Designing a minibinder against sulfopyruvate decarboxylase

The target is sulfopyruvate decarboxylase, with this sequence: MSPVCLHSSLKVYEALKAQGVRIVSALPETWLVHLIRLAEEDPEVSLVRLAKEEEGVGVSMGAHLAGARSAMLMQNHGLFASVNGLISGAQLYRIPLLMLVSDRGWFGETHPWQTEGGLLTRRVLDALAVPWRELHDAAEAQQAVADAMALAQASLRPVALLLTRDLMWEEEG

The starting minibinder is: GRKLSPRKKVFGDSDSERLERFEELAKELEDDFFAVKVVQNPDTTKIIFQIGSTITVVVRKKNKIEIEIFTLDDDDQ

Predicted structure:
């Protein structure tokens, strides 16, 4: 059974709904399992299942042009796979979009193959000039998502929230 | 082979200012790398852009917007 925190996922999802997010894009990812299911089951939200993460940039650009708010859900390795779309698509064309990025491979990580991605996530975001902050506490989810969406809209660019291990992972298991 | 795998989403009304800004940027940039194309007819505006192997088509018809996504398959590994 996955020890992914349902409470935190519900708080993050409700925060997305409060911001009027109608479109969520994702590939399957362990920490996002509850968020993806919540989007799938919600009749007010369209879940776009991706073949690869870069497609989500196009989805969010299209959503914005259509007057709808969106969120991209991804693991940090999916961020690396989306770099071209972020630079030459969303940033070049001044498209606000919100990324929720599973912060795999950071403090608490035990799987060697995740560690290089975790070590590089923040550096890659900085190199892309994508504003970001970490979300550690479910109680802060509503304000964090609201602030991230507001910054994306005001600056016309991608903004990222890092979903940390202590937010998304239950040790009680 | 080469096949397009469209995933269509249909959305309601849009802010036409967003489309206008996008069209202006596409013209200014003359973006050959992403193959941005704008097709205007009396009742319809179609915006086509490609990011990597993904083609996104935005069709504005008055206040209705439809988004189509096509994925180009790589046939050689």
């Amino acid at each position: 059974m996955s020890p992914v925190c349902l409470h935190s996922s519900l708080k993050v999802y409700e925060a997305l709904k409060a911001q009027g997010v109608r479109i969520v894009s994702a590939l399957p990812e362990t920490w996002l399992v509850h968020l993806i299911r919540l989007a799938e089951e919600d009749p007010e939200v369209s879940l776009v299942r991706l073949a690869k993460e870069e497609e989500g940039v196009g989805v969010s650009m299209g959503a914005h042009l259509a007057g709808a708010r969106s969120a991209m859900l991804m693991q940090n390795h999916g961020l690396f796979a989306s770099v071209n779309g972020l630079i030459s698509g969303a940033q070049l064309y001044r498209i606000p979009l919100l990324m929720l990025v599973s912060d795999r491979g950071w403090f608490g990580e035990t799987h060697p193959w995740q560690t290089e991605g975790g070590l590089l996530t923040r550096r890659v975001l900085d190199a892309l000039a994508v504003p970001w902050r970490e979300l550690h506490d479910a109680a802060e989810a509503q304000q964090a998502v609201a602030d991230a969406m507001a910054l994306a809209q005001a600056s016309l660019r991608p903004v990222a929230l890092l979903l940390t291990r202590d937010l998304m992972w239950e040790e009680e298991g | 082979g080469r096949k397009l795998s469209p995933r269509k989403k249909v959305f309601g009304d849009s802010d036409s200012e967003r489309l206008e800004r996008f069209e202006e940027l596409a013209k200014e940039l003359e973006d050959d790398f992403f193959a941005v194309k704008v097709v205007q007819n009396p009742d319809t505006t179609k915006i086509i852009f490609q990011i990597g192997s993904t083609i996104t088509v935005v069709v504005r018809k008055k206040n209705k917007i439809e988004i189509e996504i096509f994925t180009l398959d790589d046939d050689d590994q």

All structures and outcomes here were computed rather than measured, so every statement about binding is a prediction.

Trial 1, S53E, in a binder loop, left the predicted hold on the target about as it was. The starting design had no reliable bound position, and Glu53 only grazed the target's Lys52. Opposite charges can attract, but this brush apparently added little, and the starting sequence remained the working design.

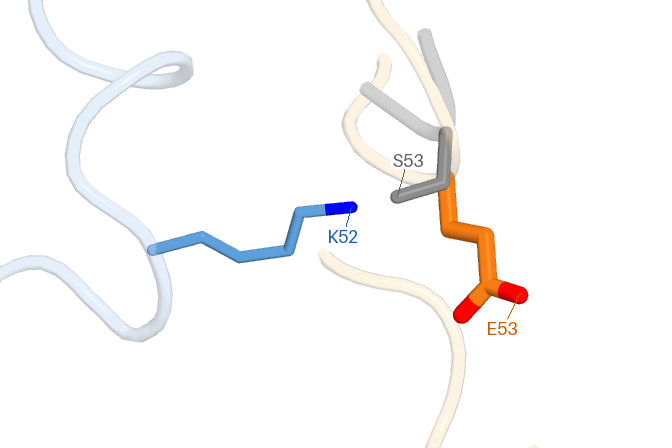
S53E near the target's Lys52, with the old side chain in gray, the new one in orange and target residues in blue. The close-ups each come from a single predicted structure, whose polar contacts are dashed; only those that persist from model to model count as bonds in the text.

Trial 2, I67S, in the binder's fifth strand, was judged destabilizing for predicted binding. Neither version docked convincingly, so contacts cannot explain the result. Serine is smaller and more polar than isoleucine and less suited to strands, which may have mattered.

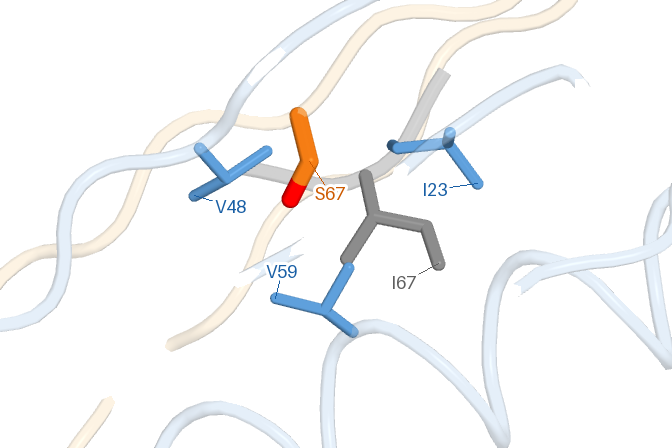
I67S with the target's Ile23, Val48 and Val59, the old binder laid onto the new pose.

Trial 3 combined F11L, R18K and F49Q, and the binding outlook was likely negative. The binder lost aromatic rings from its first and third strands and swapped one positive residue for another in its helix. With no dependable pose before or after, no single mutation could be blamed.

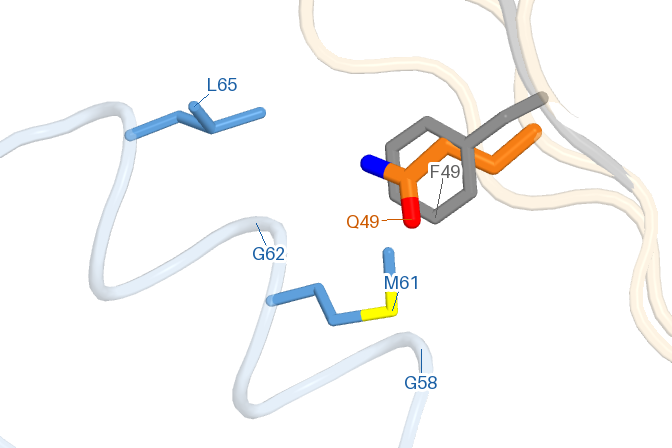
F49Q with the target's Gly58, Met61, Gly62 and Leu65.

Trial 4 brought together L19M in the helix with I67P and I69V in the fifth strand, and loosened the predicted hold. The binder's placement stayed uncertain. Proline lacks the backbone hydrogen that strands use to pair, making it a plausible culprit, though it was not tested alone.

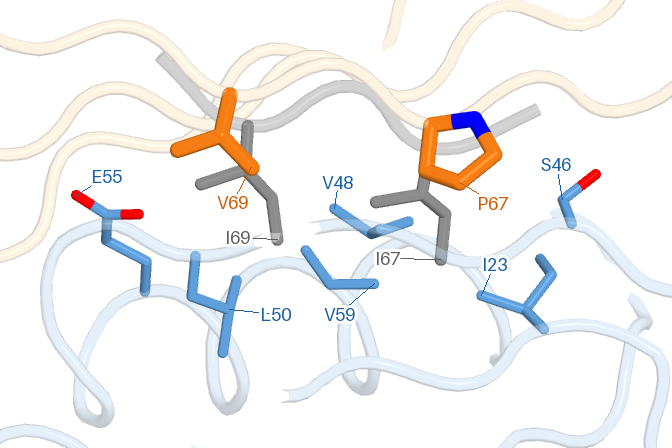
I67P and I69V near the target's Ile23, Val48 and Val59, the old binder laid onto the new pose.

In trial 5, the computed verdict on D31V with I65Q was destabilizing. A charged loop residue became hydrophobic, and a hydrophobic fifth-strand residue became polar. There were no trustworthy contacts to say which mattered.

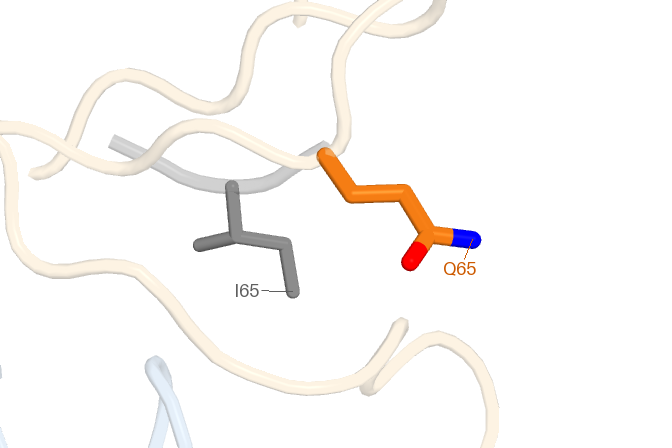
I65Q, with the old binder laid onto the new pose and no target residue close enough to draw.

For trial 6, with R7I, S53V and I65Q, the outlook for binding was probably unfavorable. The first two put branched hydrocarbons in the first strand and a loop, and the binder still found no definite site. Both trials containing I65Q fared worse, but neither isolated it.

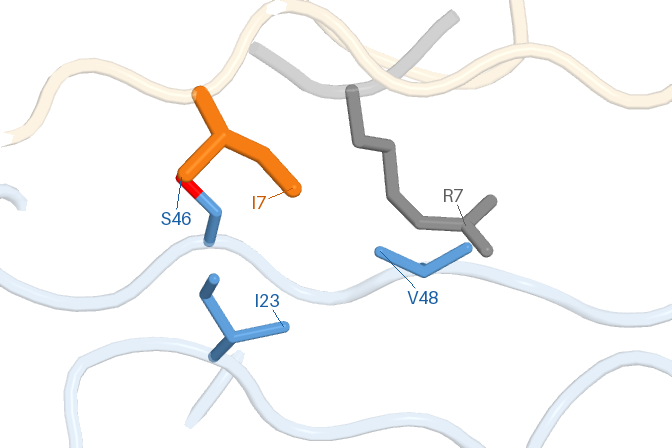
R7I with the target's Ile23, Ser46 and Val48, the old binder laid onto the new pose.

Trial 7, I69D, left the modelled grip looser than the working design's. Again there was no settled interface to inspect. Aspartate is a poor strand former and costly to bury, so this fifth-strand position may prefer something hydrophobic.

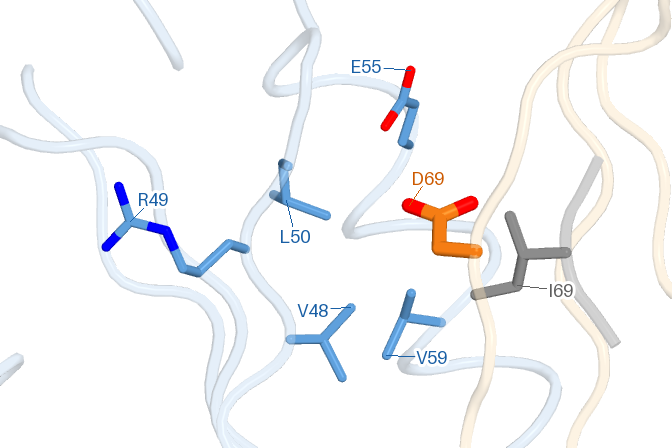
I69D near the target's Val48, Leu50, Glu55 and Val59.

Trial 8 paired L19R with F49K and was predicted to destabilize binding. Both traded hydrophobic side chains for positive charges, in the helix and third strand respectively. That could disturb either the fold or a binding surface, and the uncertain poses did not say which.

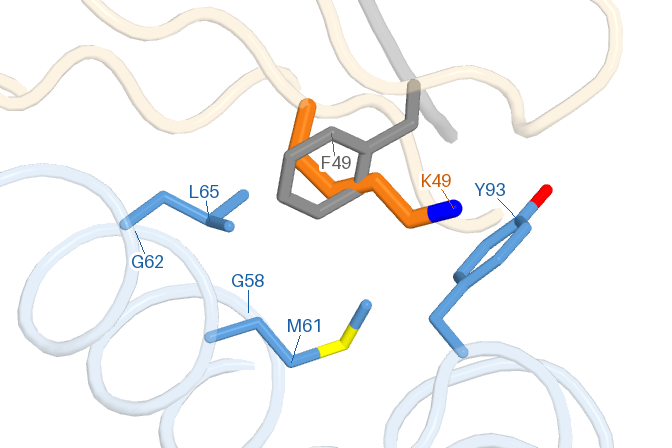
F49K with the target's Gly58, Met61, Gly62, Leu65 and Tyr93.

Trial 9 made F22Y and L29F in the helix and F34L in the loop after it, with a likely negative effect on binding. These fairly conservative swaps produced no credible docking, and the decline went unexplained. The starting sequence was still the working design.

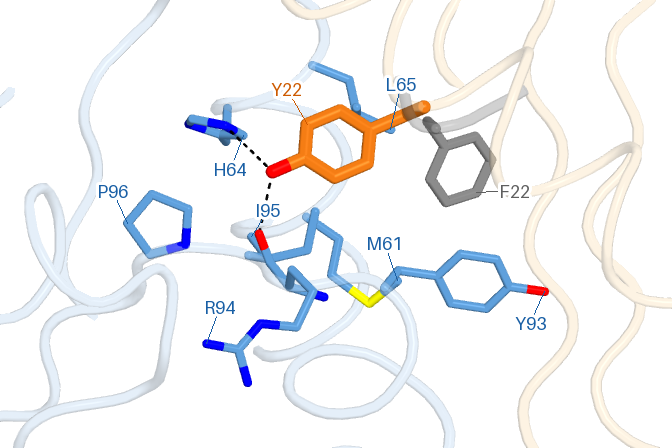
F22Y near the target's His64, Leu65, Tyr93 and Ile95.

Trial 10, I51L, in a binder loop, tightened the predicted hold. Where there had been no reliable pose, Leu51 now rested against the target's Glu54, Val57 and Gly85, all in helices. Leucine is as large as isoleucine but branches farther from the backbone, so the gain probably came from shape. This became the working design.

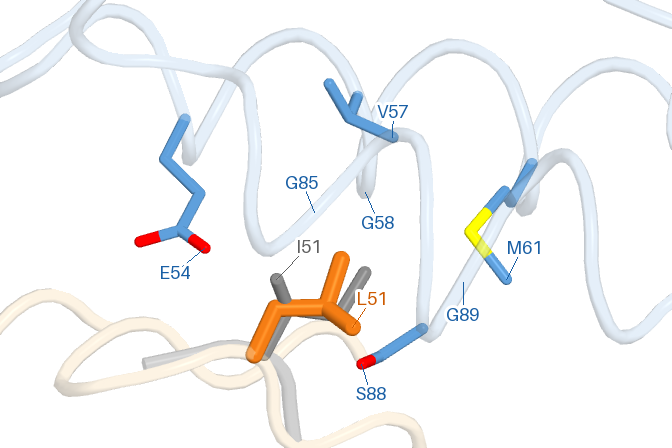
I51L among the target's Glu54, Val57, Gly58 and Gly85.

Trial 11 applied S53E to this new background, and the computed verdict was destabilizing. The binder's Ser53 had been hydrogen bonded to the target's Lys52, and with glutamate the pose was no longer dependable. Perhaps the longer, charged side chain suited this spot poorly, near the target's acidic Glu54 and Glu55. That would have cost little in trial 1, when there was no settled interface to lose.

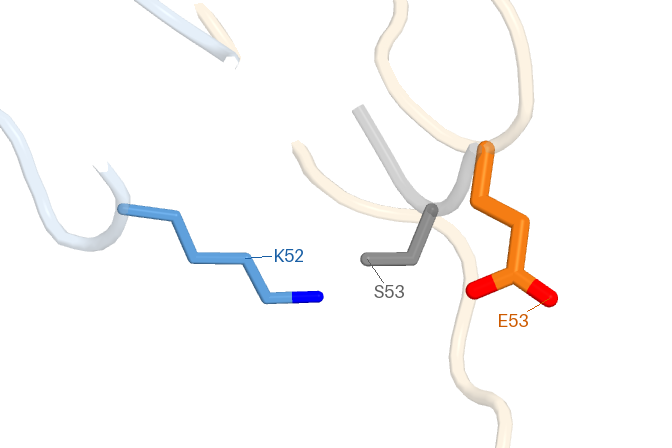
S53E beside the target's Lys52.

Trial 12 combined L29M, D32S and I69V, and the binding outlook was likely positive. In the binder's helix, Leu29 had touched the target's Leu65 and Tyr93, while Met29 touched only Tyr93. In the following loop, Ser32 kept the hydrogen bond to that tyrosine but not the packing Asp32 had supplied. On the fifth strand, Ile69 had lain against the target's Glu55 and Val59, whereas Val69 met the target's Val48.

The whole pose shifted. The binder's Arg21 gained a hydrogen bond to the backbone of the target's Arg94, and the binder's Glu28 and Phe34 reached the target's Tyr93 and Asn84, respectively. Meanwhile the binder's Ala35 and Val36 left Tyr93, and its Leu51 left the target's Gly85. The benefit may lie in this reseating, and no one mutation can claim it. All three were carried forward.

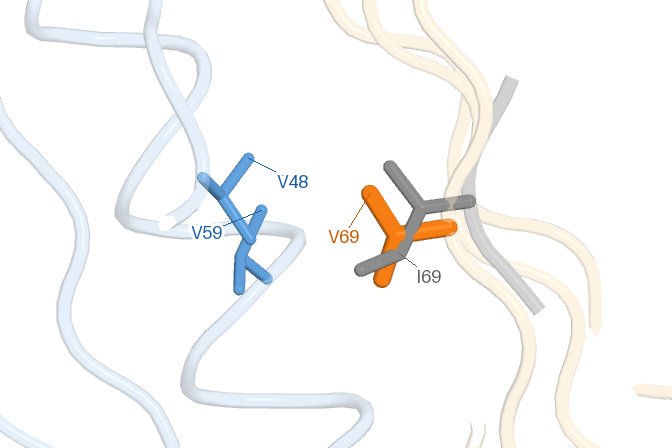
I69V with the target's Val48 and Val59, the old binder laid onto the new pose.

In trial 13, F49D, L51M and V69P together left the predicted hold far looser. The binder's Phe49 had covered Gly58, Met61, Gly62 and Leu65 on a target helix, Leu51 had met the target's Glu54 and Val57, and Val69 the target's Val48. Afterward, no reliable pose remained. Glycines leave a helix face open to a flat ring, and aspartate would be a poor substitute there. Still, the strand proline or the more flexible methionine could also have contributed.

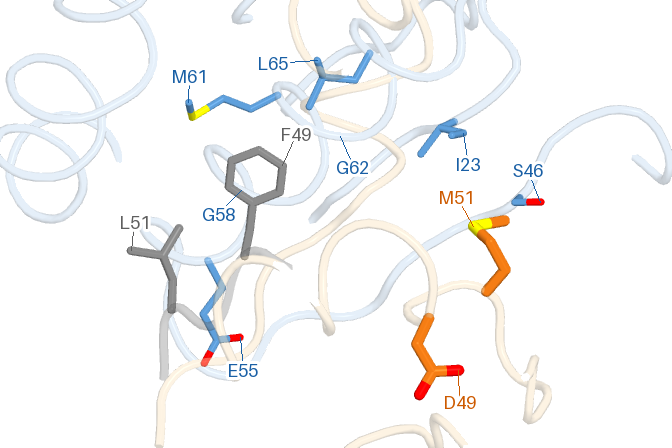
F49D and L51M near the target's Glu55, Gly58, Met61 and Leu65, the variant laid onto the earlier design's pose.

Trial 14, V58M, in the binder's fourth strand, was computed to be strongly destabilizing. Val58 had nestled against the target's Gly62 and Leu65, and with methionine the binder lost its defined position. Both side chains are hydrophobic, so the likely problem was fit: a longer one may hold the sheet away from the target's helix.

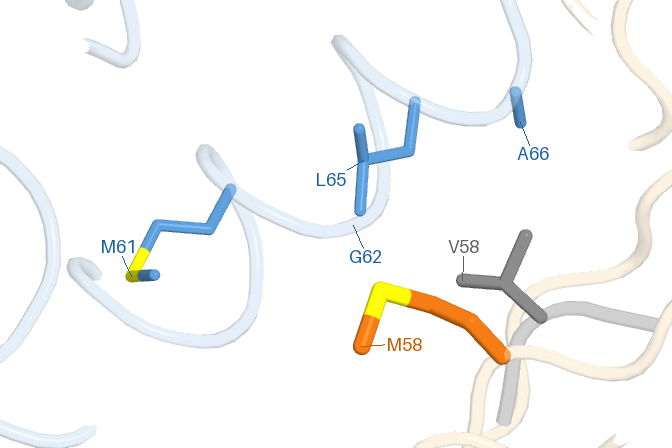
V58M with the target's Met61, Gly62, Leu65 and Ala66.

For trial 15, R7Q with T54V, the predicted binding outlook was strongly positive. In the binder's first strand, Arg7 had made no steady contact, but Gln7 lay along the target's Val48 and Arg49 and hydrogen bonded to the backbone of Arg49. A neutral amide may approach that arginine more easily than another positive charge. In the fourth strand, Thr54 had touched and hydrogen bonded to the target's Glu55. Val54 kept the packing, bonded to Glu55 through its own backbone, and added hydrophobic contact with the target's Leu50.

Nearby, the binder's Leu51 gained a backbone hydrogen bond to the target's Lys52, and its Thr56 settled on the target's Gly58, while its Ser53 lost a hydrogen bond to Glu55. Both mutations entered the working design, with their separate shares unknown.

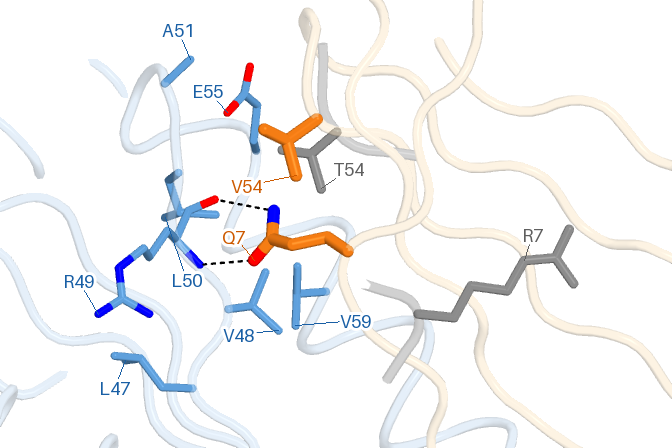
T54V and R7Q with the target's Val48, Arg49, Leu50 and Glu55.

Trial 16, S53N, loosened the modelled hold. Like serine, Asn53 bonded through its backbone to the target's Glu55, but the binder's Leu51 lost its backbone bond to the target's Lys52. The binder's Lys8 also came against the target's Ser46 and close to the like charge of the target's Arg49. Together with the glutamate result, this suggested that the docked loop prefers a small residue here.

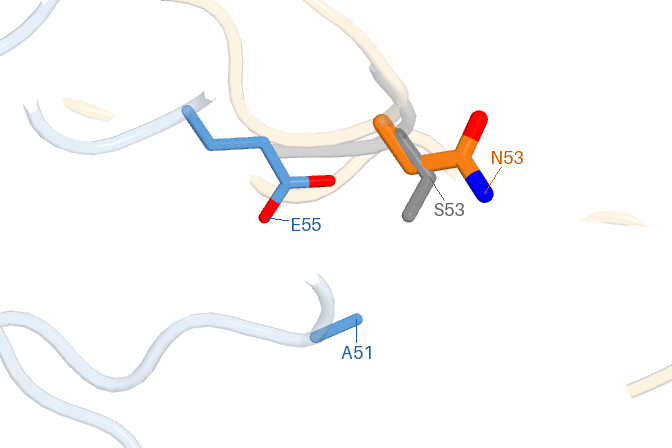
S53N with the target's Ala51 and Glu55.

Trial 17, I67M, was predicted to be neutral for binding. The binder's Ile67 had contacted the target's Gly62, Ala63 and Ala66. Met67 kept Gly62 and Ala63, gave up Ala66, and reached the target's Ile23 and Val59. Given the earlier decline with serine, this position may care more about hydrophobic character than exact shape. The working design kept isoleucine.

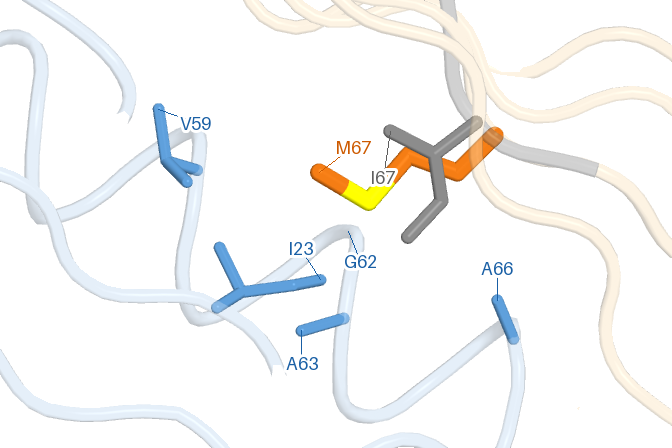
I67M among the target's Ile23, Val59, Gly62, Ala63 and Ala66.

Trial 18, R18V, in the binder's helix, had a likely positive outlook for binding. Arg18 had hydrogen bonded to the backbone of the target's His64 and leaned on the target's Ala66 and Gly67. Val18 lost the bond but kept the packing, and the binder's Phe34 gained contact with the target's Gly89. A compact hydrophobic group may suit those small residues better than a long, charged one, though the contacts do not fully explain the gain. The mutation was kept.

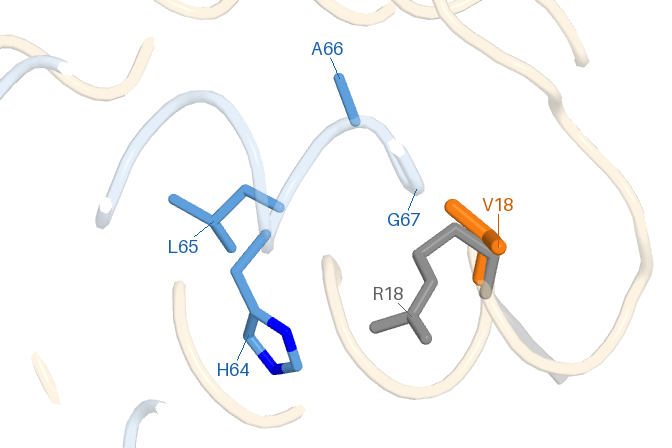
R18V with the target's His64, Leu65, Ala66 and Gly67.

That variant was the best overall, carrying R7Q, R18V, L29M, D32S, I51L, T54V and I69V. It had a confidently modelled interface and was predicted to bind far better than the start. Its sequence is: GRKLSPQKKVFGDSDSEVLERFEELAKEMEDSFFAVKVVQNPDTTKIIFQLGSVITVVVRKKNKIEIEVFTLDDDDQ

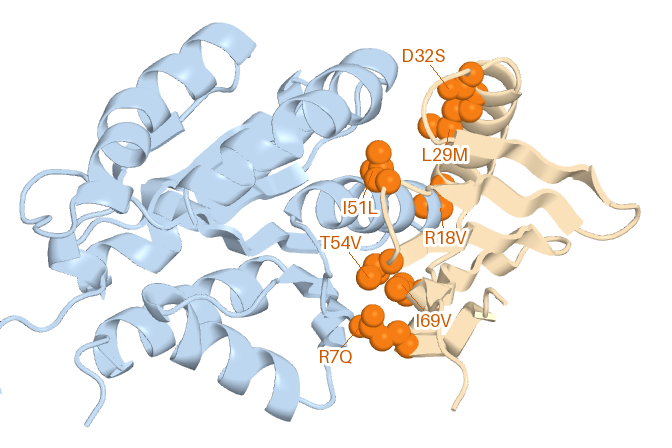
The final complex, with the target in pale blue, the binder in pale orange and side chains that differ from the start as orange spheres.

So what does this target want? The predictions favor a close, mostly hydrophobic fit over its helix from Glu54 to Ala66, where glycines and alanines let a binder come near. On the binder, that means an aromatic ring at 49, a compact valine at 58, leucine at 51, and hydrophobic side chains at 18, 54, 67 and 69. The binder's Phe22, Leu25 and Ile47 also gathered around the target's Leu65, and its Phe34 covered the target's helix from Asn84 to Gly89, though none of these was tested alone.

Around that core, the models favor polar groups on the binder that make hydrogen bonds: Gln7 to the backbone of the target's Arg49, Arg21 to the target's His64 and the backbone of Tyr93 and Arg94, and Ser32 to Tyr93, beside the packing of Met29. Position 53 is best kept as a small serine. The predictions argue against a longer side chain at 58, serine at 67 and aspartate at 69. Less certainly, since these came only in combinations, they also disfavor polar or charged residues at 49 and 65, and proline in the fifth strand.